# Fitting a nanobody to a carrier domain

The starting design is a nanobody (VHH) modelled against a carrier domain-containing protein from Actinomycetes.

Target sequence: MSDVLEQKIDGILKEVAELPESFEILGEQNLRSDLGIDSLSMIDLVMHVENKLDINIDEESVGNFATVADLQRHVRELVANPVS

Starting design: EVQLVESGGGLVQPGGSLTLSCAASGSIGRILIMAWYRQAPGKKRELVAEILLGGSPDYMDSVKGRFTISRDNAKNSVYLQMNSLRAEDTAVYYCAAAIRIPGGGYSVHWGQGTLVTVSS

Structure prediction before any mutation:
């Protein structure tokens, strides 16, 4: 059940990074070097995540995302503690 | 509304140089990122260079050492100095900006593009 959120995030990652659906997203992958998500695409990713999950990701947090796991962890925290 | 206007494209010989400019105007929030992308015919658009507000520039591997991105925050402008140009650099170059909207949210904007042709 907790992995449903991870699957949603992985789907957005593939869409933004223009990766095939068959591509396997792993937590240790680096967003920039492994997935090719440049800084502009990072902002686009954040926009999609905010809209799909109805959350707010502040600018400071975006600057701290290095790996897929970093993004997933922050999103889980926001979903678990809404309006914080 | 935010508008991005590119200039500086043209025809140049291999080994030559060009400077691309992009100015943002309109109701501008805080510009987080300014970047240059390019798209050659039949290819996917690819990041060439980017520069964050207050951050270091970053480049695709094939242009490192040849291209330099810079930004003038007072003019809301970004520049791409292209040296040692090669035929493979031929593409339409697009300026892009990511903006933090006052009051919350983000927006991304693209220019119309400027053609760079590297040919003898």
């Amino acid at each position: 059940m907790s992995d449903v959120l991870e699957q949603k995030i992985d789907g957005i990652l593939k869409e933004v990074a223009e990766l095939p659906e068959s591509f396997e997203i792993l937590g240790e992958q680096n967003l920039r070097s492994d997935l090719g998500i440049d800084s502009l695409s990072m902002i686009d990713l954040v926009m999609h995540v905010e809209n799909k999950l109805d959350i707010n990701i502040d600018e400071e947090s975006v600057g701290n995302f290095a790996t897929v796991a970093d993004l997933q962890r922050h999103v889980r925290e926001l979903v678990a503690n809404p309006v914080s | 509304e935010v508008q991005l206007v590119e200039s500086g494209g043209g025809l140049v010989q291999p080994g030559g140089s060009l400077t691309l400019s992009c100015a943002a105007s309109g109701s501008i929030g805080r510009i987080l990122i300014m970047a240059w992308y390019r798209q050659a015919p039949g290819k996917k658009r690819e990041l060439v260079a980017e520069i964050l507000l207050g951050g270091s520039p970053d480049y695709m591997d094939s242009v490192k050492g040849r291209f330099t991105i810079s930004r003038d925050n007072a003019k809301n402008s970004v520049y791409l100095q292209m040296n040692s140009l090669r035929a493979e650099d031929t593409a339409v170059y697009y300026c892009a900006a990511a903006i933090r909207i006052p009051g919350g949210g983000y927006s991304v904007h693209w220019g119309q593009g400027t053609l760079v042709t590297v040919s003898s």

All structures and binding effects described here are inferred by computation, and none is measured. Residues are numbered sequentially along each chain, not by an antibody scheme.

The binder uses both its loops and its framework. Its Tyr37, Ala96, Val108 and Trp110 surround target Leu40, while its Tyr106 lies against the same target helix. Binder Glu50 and Asp58 form salt bridges with target Arg32, and binder Arg30 pairs with target Glu59. Each mutant is built on, and compared with, the best design so far, called the template.

## CDR1 and CDR3 along the target helix

Problem: What does I33V, which removes one methyl group in CDR1, do to the design?

Solution: It comes out ahead in the prediction and becomes the template. Ile33 rests on target Ser39, whereas Val33 touches both Ser39 and Leu40. Binder Leu32 also gains contact with target Ile43, and binder Ala98 with target Leu40, suggesting that the smaller residue lets the surfaces settle closer.

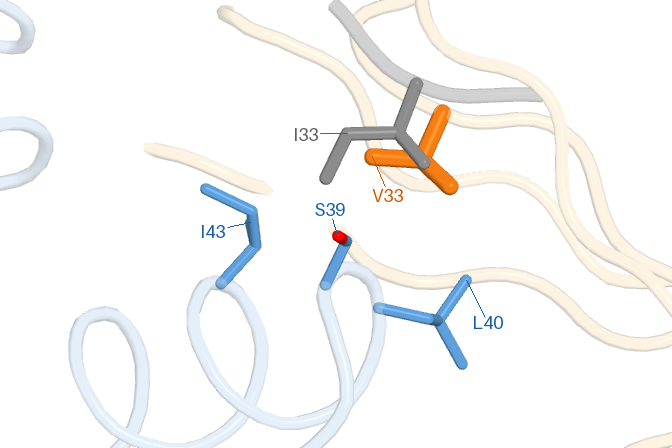
I33V beside target Ser39, Leu40 and Ile43, with the old side chain gray, the new one orange and target residues blue. In every panel, a dashed line is a polar contact in that particular model; only those that persist from model to model count as bonds in the text.

Problem: How does Y106L, an aromatic-to-aliphatic swap in CDR3, fare?

Solution: The mutant falls far behind in the prediction. Tyr106 lies against target Ile43, Val46 and Glu50 and hydrogen-bonds to the backbone of Ile57 and Glu59. With leucine, no reliable binding arrangement emerges, plausibly because it offers neither the broad ring nor the hydroxyl.

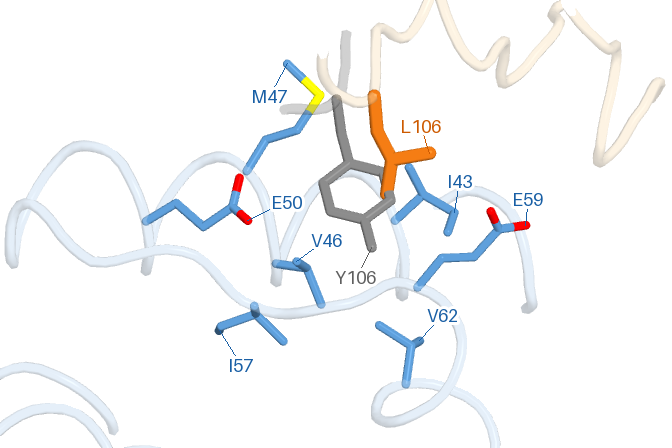
Y106L among target residues including Ile43, Val46, Glu50, Ile57 and Glu59.

Problem: What follows from V108I, which adds one carbon in CDR3?

Solution: Predicted binding is about the same, so valine stays. Isoleucine keeps valine's contacts with target Leu40, Ile43 and Asp44 and adds Met47, which binder Tyr106 now touches too. However, binder Leu32 loses target Ile43 and binder Ala98 loses target Leu40, so gains and losses may cancel.

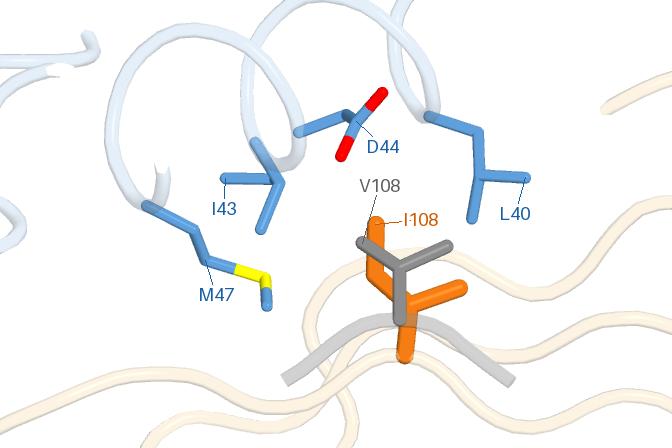
V108I with target Leu40, Ile43, Asp44 and Met47.

Problem: S107A removes a hydroxyl from the neighbouring CDR3 residue. What is the effect?

Solution: This mutant is predicted to bind far more weakly. Ser107 only grazes target Met47, yet the alanine version cannot be placed on the target with confidence. The contacts do not explain this, though the hydroxyl might support the loop's shape.

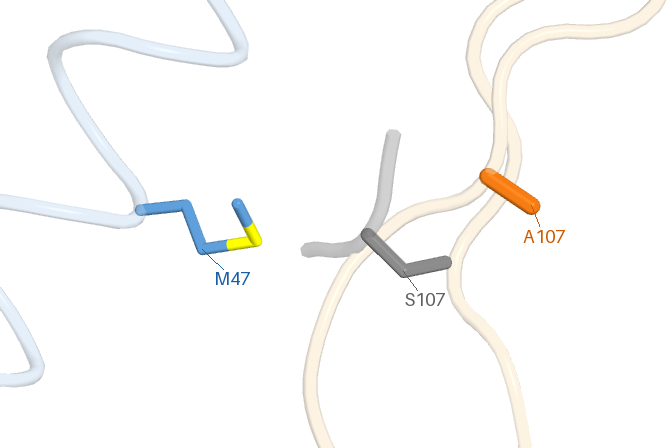
S107A near target Met47.

Problem: Where does A98V, which adds two methyl groups near the base of CDR3, leave the design?

Solution: Far behind in the prediction. Ala98 sits against target Leu40 and Ile43, and the valine mutant yields no dependable complex. Although these neighbours are hydrophobic, there is probably too little room for a branched side chain.

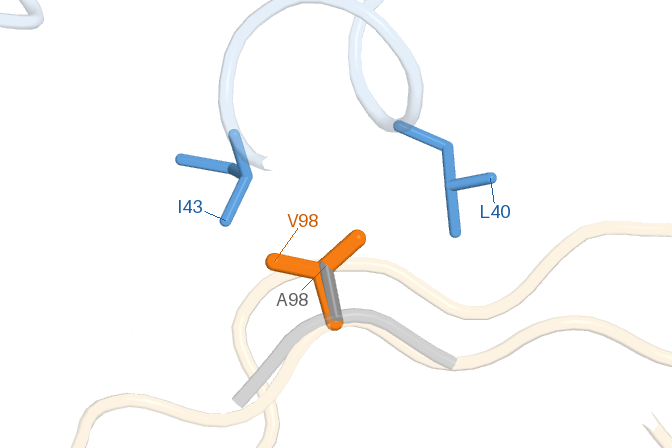
A98V laid onto the template's pose, with target Leu40 and Ile43.

Problem: How does the design respond to V33W, which puts an indole ring in CDR1?

Solution: It is predicted to bind more weakly. Trp33 keeps target Leu40 but loses Ser39, and the binder shifts, presumably to accommodate the ring. Binder Arg30 and Leu32 gain contact with target Glu59, and Arg30 forms a salt bridge with target Glu60. Meanwhile, binder Tyr37 loses its hydrogen bond to target Asp38 and its contact with Leu40, and binder Leu47 leaves that aspartate.

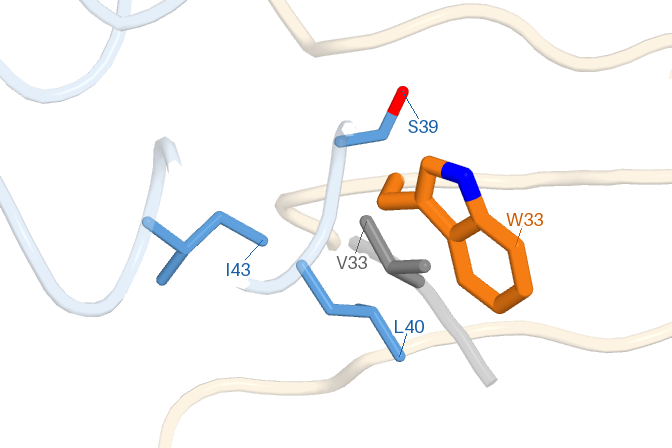
V33W with target Ser39, Leu40 and Ile43.

Problem: What happens when A98G removes the side chain at this CDR3 position?

Solution: The mutant is predicted to bind more tightly, and the template now carries I33V+A98G. Where alanine presses against target Leu40 and Ile43, glycine only brushes them. Binder Leu32 gains target Glu59, while binder Glu50 loses its packing against target Ser39 but keeps its hydrogen bonds. Together with A98V, this suggests that the helix needs clearance here.

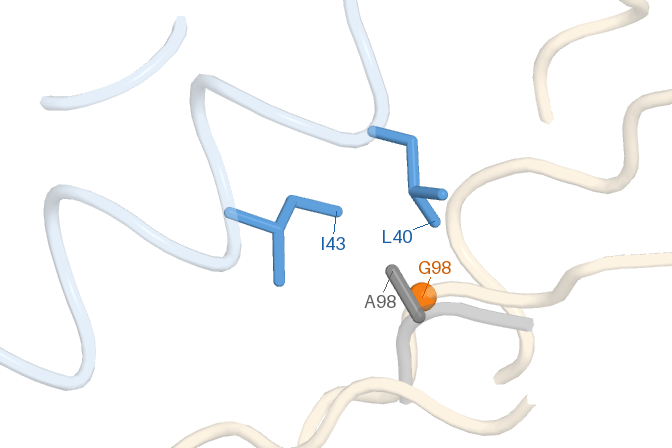
A98G with target Leu40 and Ile43.

Problem: G105E introduces an acidic side chain into CDR3. How does it compare?

Solution: It lands far behind in the prediction. Gly105 lightly touches target Glu50, whereas Glu105 finds no lasting partner, although binder Arg100 gains a hydrogen bond to the backbone of target Ile57. Repulsion from the target's glutamate, or loss of glycine's backbone freedom, could be responsible.

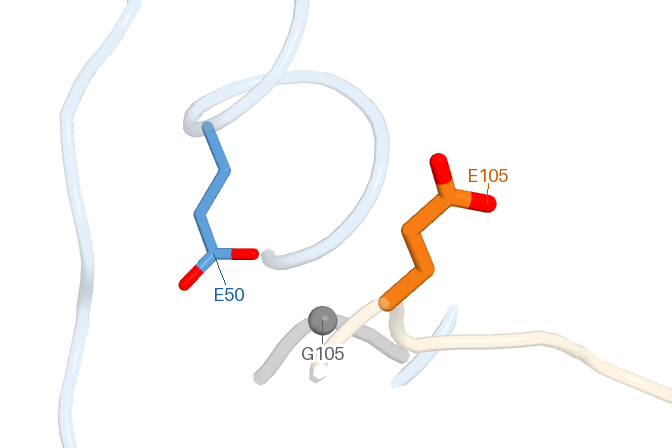
G105E near target Glu50.

## In and around CDR1 and CDR2

Problem: Does I28V, which shortens a CDR1 side chain, change anything?

Solution: The prediction is essentially level, and the template is kept. Neither residue makes a persistent contact with the target, which fits the lack of effect.

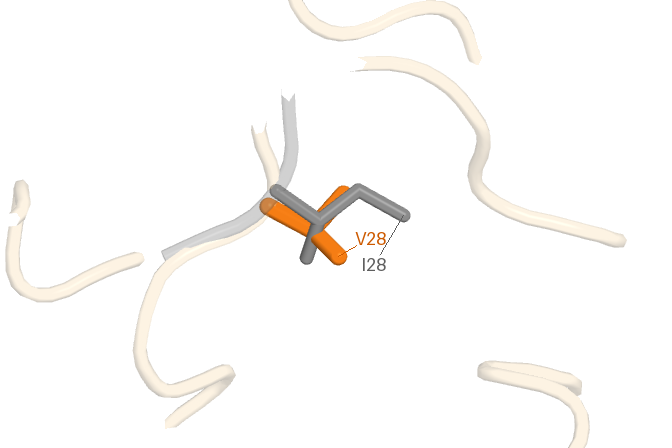
I28V, with no target residue close enough to draw.

Problem: V33L lengthens a CDR1 side chain and moves its branch outward. What results?

Solution: The mutant comes out behind in the prediction. Leucine touches target Ser39 and Leu40 just as valine does, but other contacts suffer. Binder Leu47 loses target Asp38, binder Glu50 loses its hydrogen bond to the backbone of target Ser39, and binder Asp58 loses its salt bridge with target Arg32. The longer side chain may nudge that part of the interface apart.

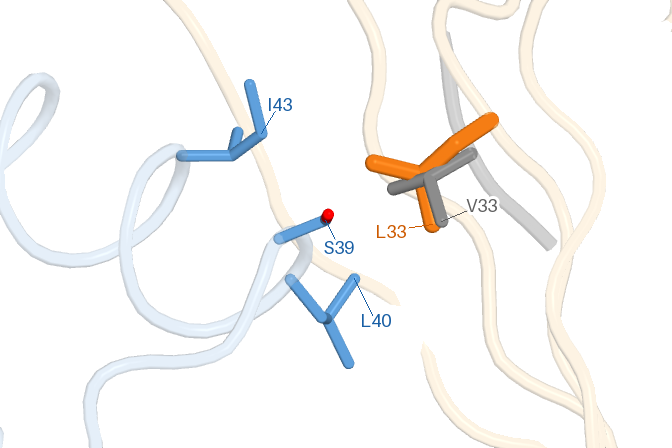
V33L with target Ser39, Leu40 and Ile43.

Problem: What comes of L32K, which adds a positive charge to CDR1?

Solution: Much weaker binding is predicted. Leu32 lies against target Ile43 and Glu59, and with lysine the complex cannot be modelled convincingly. A lysine could in principle pair with that glutamate, but leucine's nonpolar packing appears to matter more.

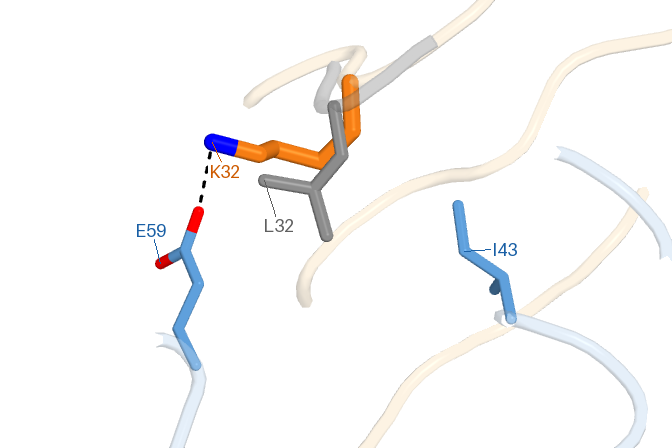
L32K with target Ile43 and Glu59.

Problem: How does E50Y, exchanging an acid for an aromatic ring in the binder's CDR2, turn out?

Solution: It trails far behind in the prediction. Binder Glu50 forms a salt bridge with target Arg32 and hydrogen-bonds to both the backbone and side chain of Ser39. Tyrosine manages a hydrogen bond to Arg32 and merely rests on Ser39, while binder Asp58 also loses its salt bridge to the arginine. The compact carboxylate seems to hold this polar network together.

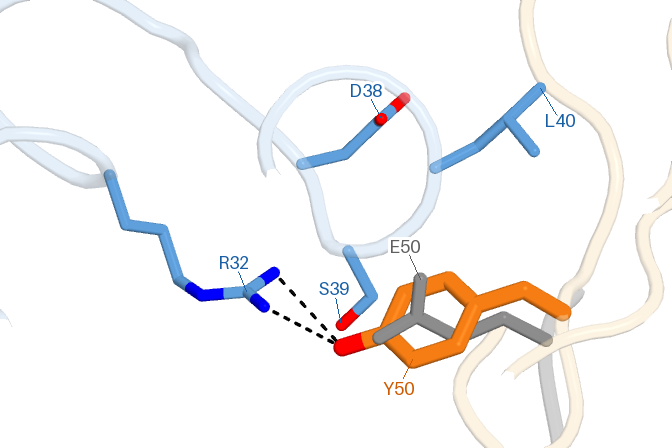
E50Y with target Arg32, Asp38, Ser39 and Leu40.

Problem: L53N makes a hydrophobic CDR2 residue polar. What is the consequence?

Solution: Predicted binding hardly moves, so leucine is retained. Neither side chain engages the target steadily, leaving no obvious interaction to gain or lose.

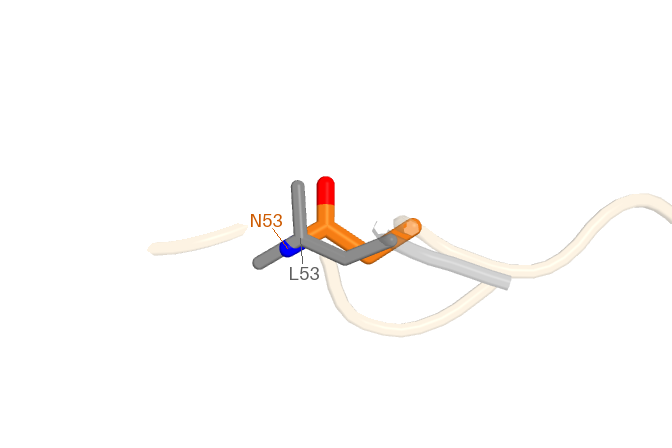
L53N, with no target residue near enough to show.

Problem: What does P57T, which replaces a proline in CDR2, do?

Solution: It comes out ahead in the prediction, making the template I33V+A98G+P57T. Neither proline nor threonine has a stable target contact, so the contacts offer no explanation. One possibility is that a freer backbone helps position the adjacent binder Asp58.

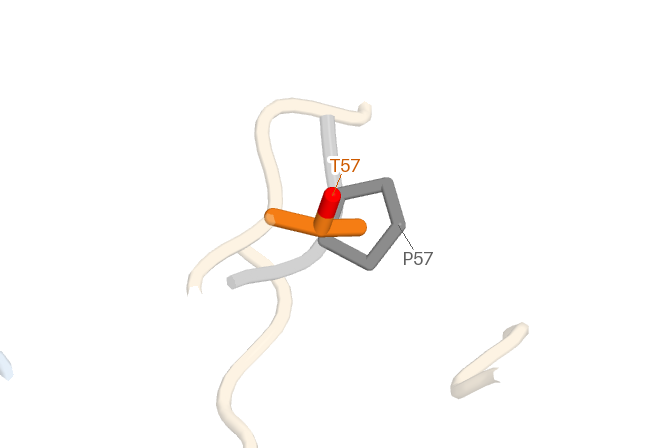
P57T, with no target residue within drawing range.

## The loops facing the helix and its acidic flank

Problem: How does V108Y, which places a phenol ring in CDR3, affect the design?

Solution: The mutant is predicted to bind much more weakly. Val108 touches target Leu40, Ile43 and Asp44. Tyrosine hydrogen-bonds to Asp44 and lies against Asp44 and Met47, but gives up Leu40 and Ile43. The new polar bond apparently cannot repay the lost hydrophobic packing, which isoleucine preserves.

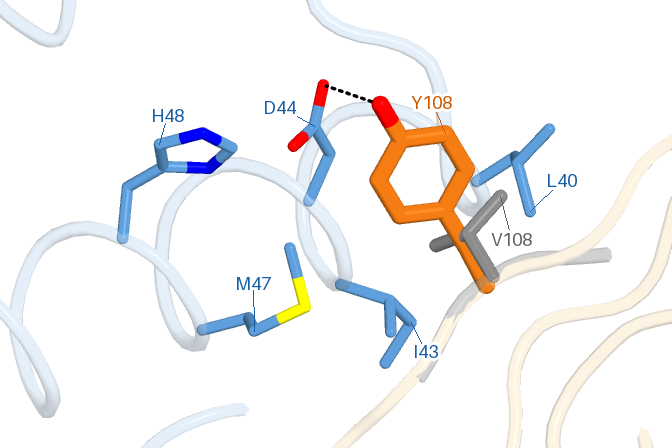
V108Y with target Leu40, Ile43, Asp44, Met47 and His48.

Problem: G98W swaps the smallest residue for the largest in CDR3. What happens?

Solution: The prediction puts it far behind. Gly98 just skims target Leu40 and Ile43, and tryptophan leaves the binder without a trustworthy placement. As with valine at this position, crowding is the likely cause.

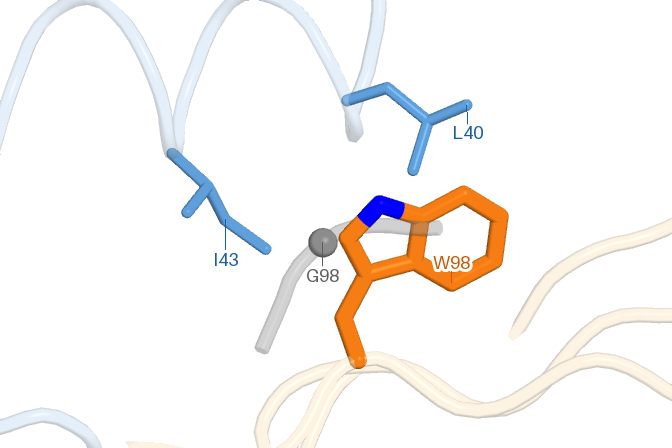
G98W with target Leu40 and Ile43.

Problem: Where does R100K, trading one basic residue for another in CDR3, place?

Solution: About even in the prediction, and arginine stays. Arg100 makes only glancing contact with target Glu50, Ile57, Asp58 and Glu59, and lysine only with Glu59. The charge is conserved, and such light contacts probably contribute little.

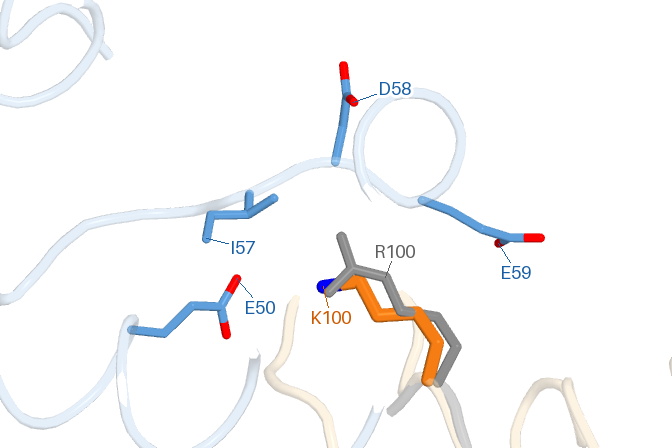
R100K with target Glu50, Ile57, Asp58 and Glu59.

Problem: What is the outcome of V33Y, which brings a polar aromatic residue into CDR1?

Solution: Binding is predicted to be far weaker. Tyr33 keeps target Ser39 but loses Leu40, and new salt bridges from binder Arg100 to target Glu50 and Glu59 do not make up the difference. Every larger residue tried at position 33 ranks below valine, pointing to limited space, though size alone does not explain how far each falls.

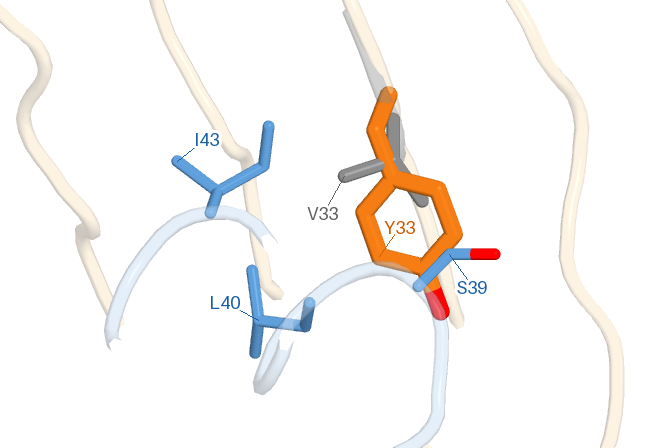
V33Y with target Ser39, Leu40 and Ile43.

## The whole interface

The best design is I33V+A98G+P57T. It comes out far ahead of the start in the prediction, and its interface is modelled with confidence.

Final design: EVQLVESGGGLVQPGGSLTLSCAASGSIGRILVMAWYRQAPGKKRELVAEILLGGSTDYMDSVKGRFTISRDNAKNSVYLQMNSLRAEDTAVYYCAAGIRIPGGGYSVHWGQGTLVTVSS

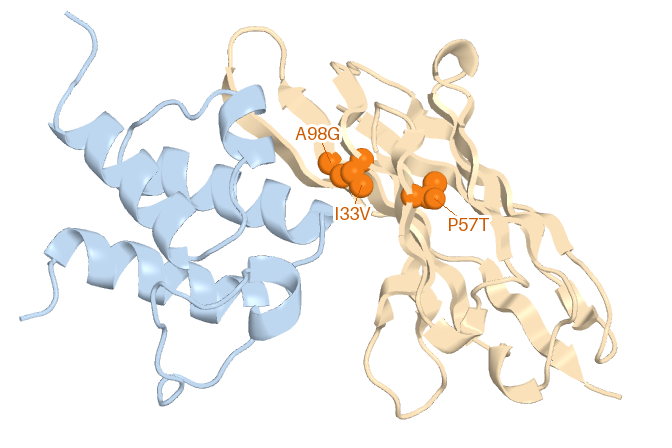
The final complex, with the target pale blue, the binder pale orange and the mutations I33V+A98G+P57T as orange spheres.

The predictions favor a close, nonpolar fit around target Leu40 and Ile43, supplied by binder Leu32, Val33, Tyr37, Ala96, Trp110 and valine or isoleucine at 108. Small residues do best where space seems tight: valine at binder position 33 and glycine at 98.

On either side, they favor specific polar contacts. Binder Tyr106 lays its ring on the helix and hydrogen-bonds to the backbone of target Ile57 and Glu59, while binder Arg30 pairs with that glutamate. Binder Glu50 and Asp58 provide acids for target Arg32, with the former also bonding to target Ser39, and binder Tyr37 bonds to target Asp38. The binder's Gly105, Ser107 and Thr57 are preferred over the alternatives tried, despite little or no direct contact.

The predictions argue against bulk at binder positions 33 and 98, tyrosine at 50 or 108, leucine at 106, lysine at 32 and glutamate at 105. In these models, extra polar contacts at the edge do not compensate for disturbed packing at the centre.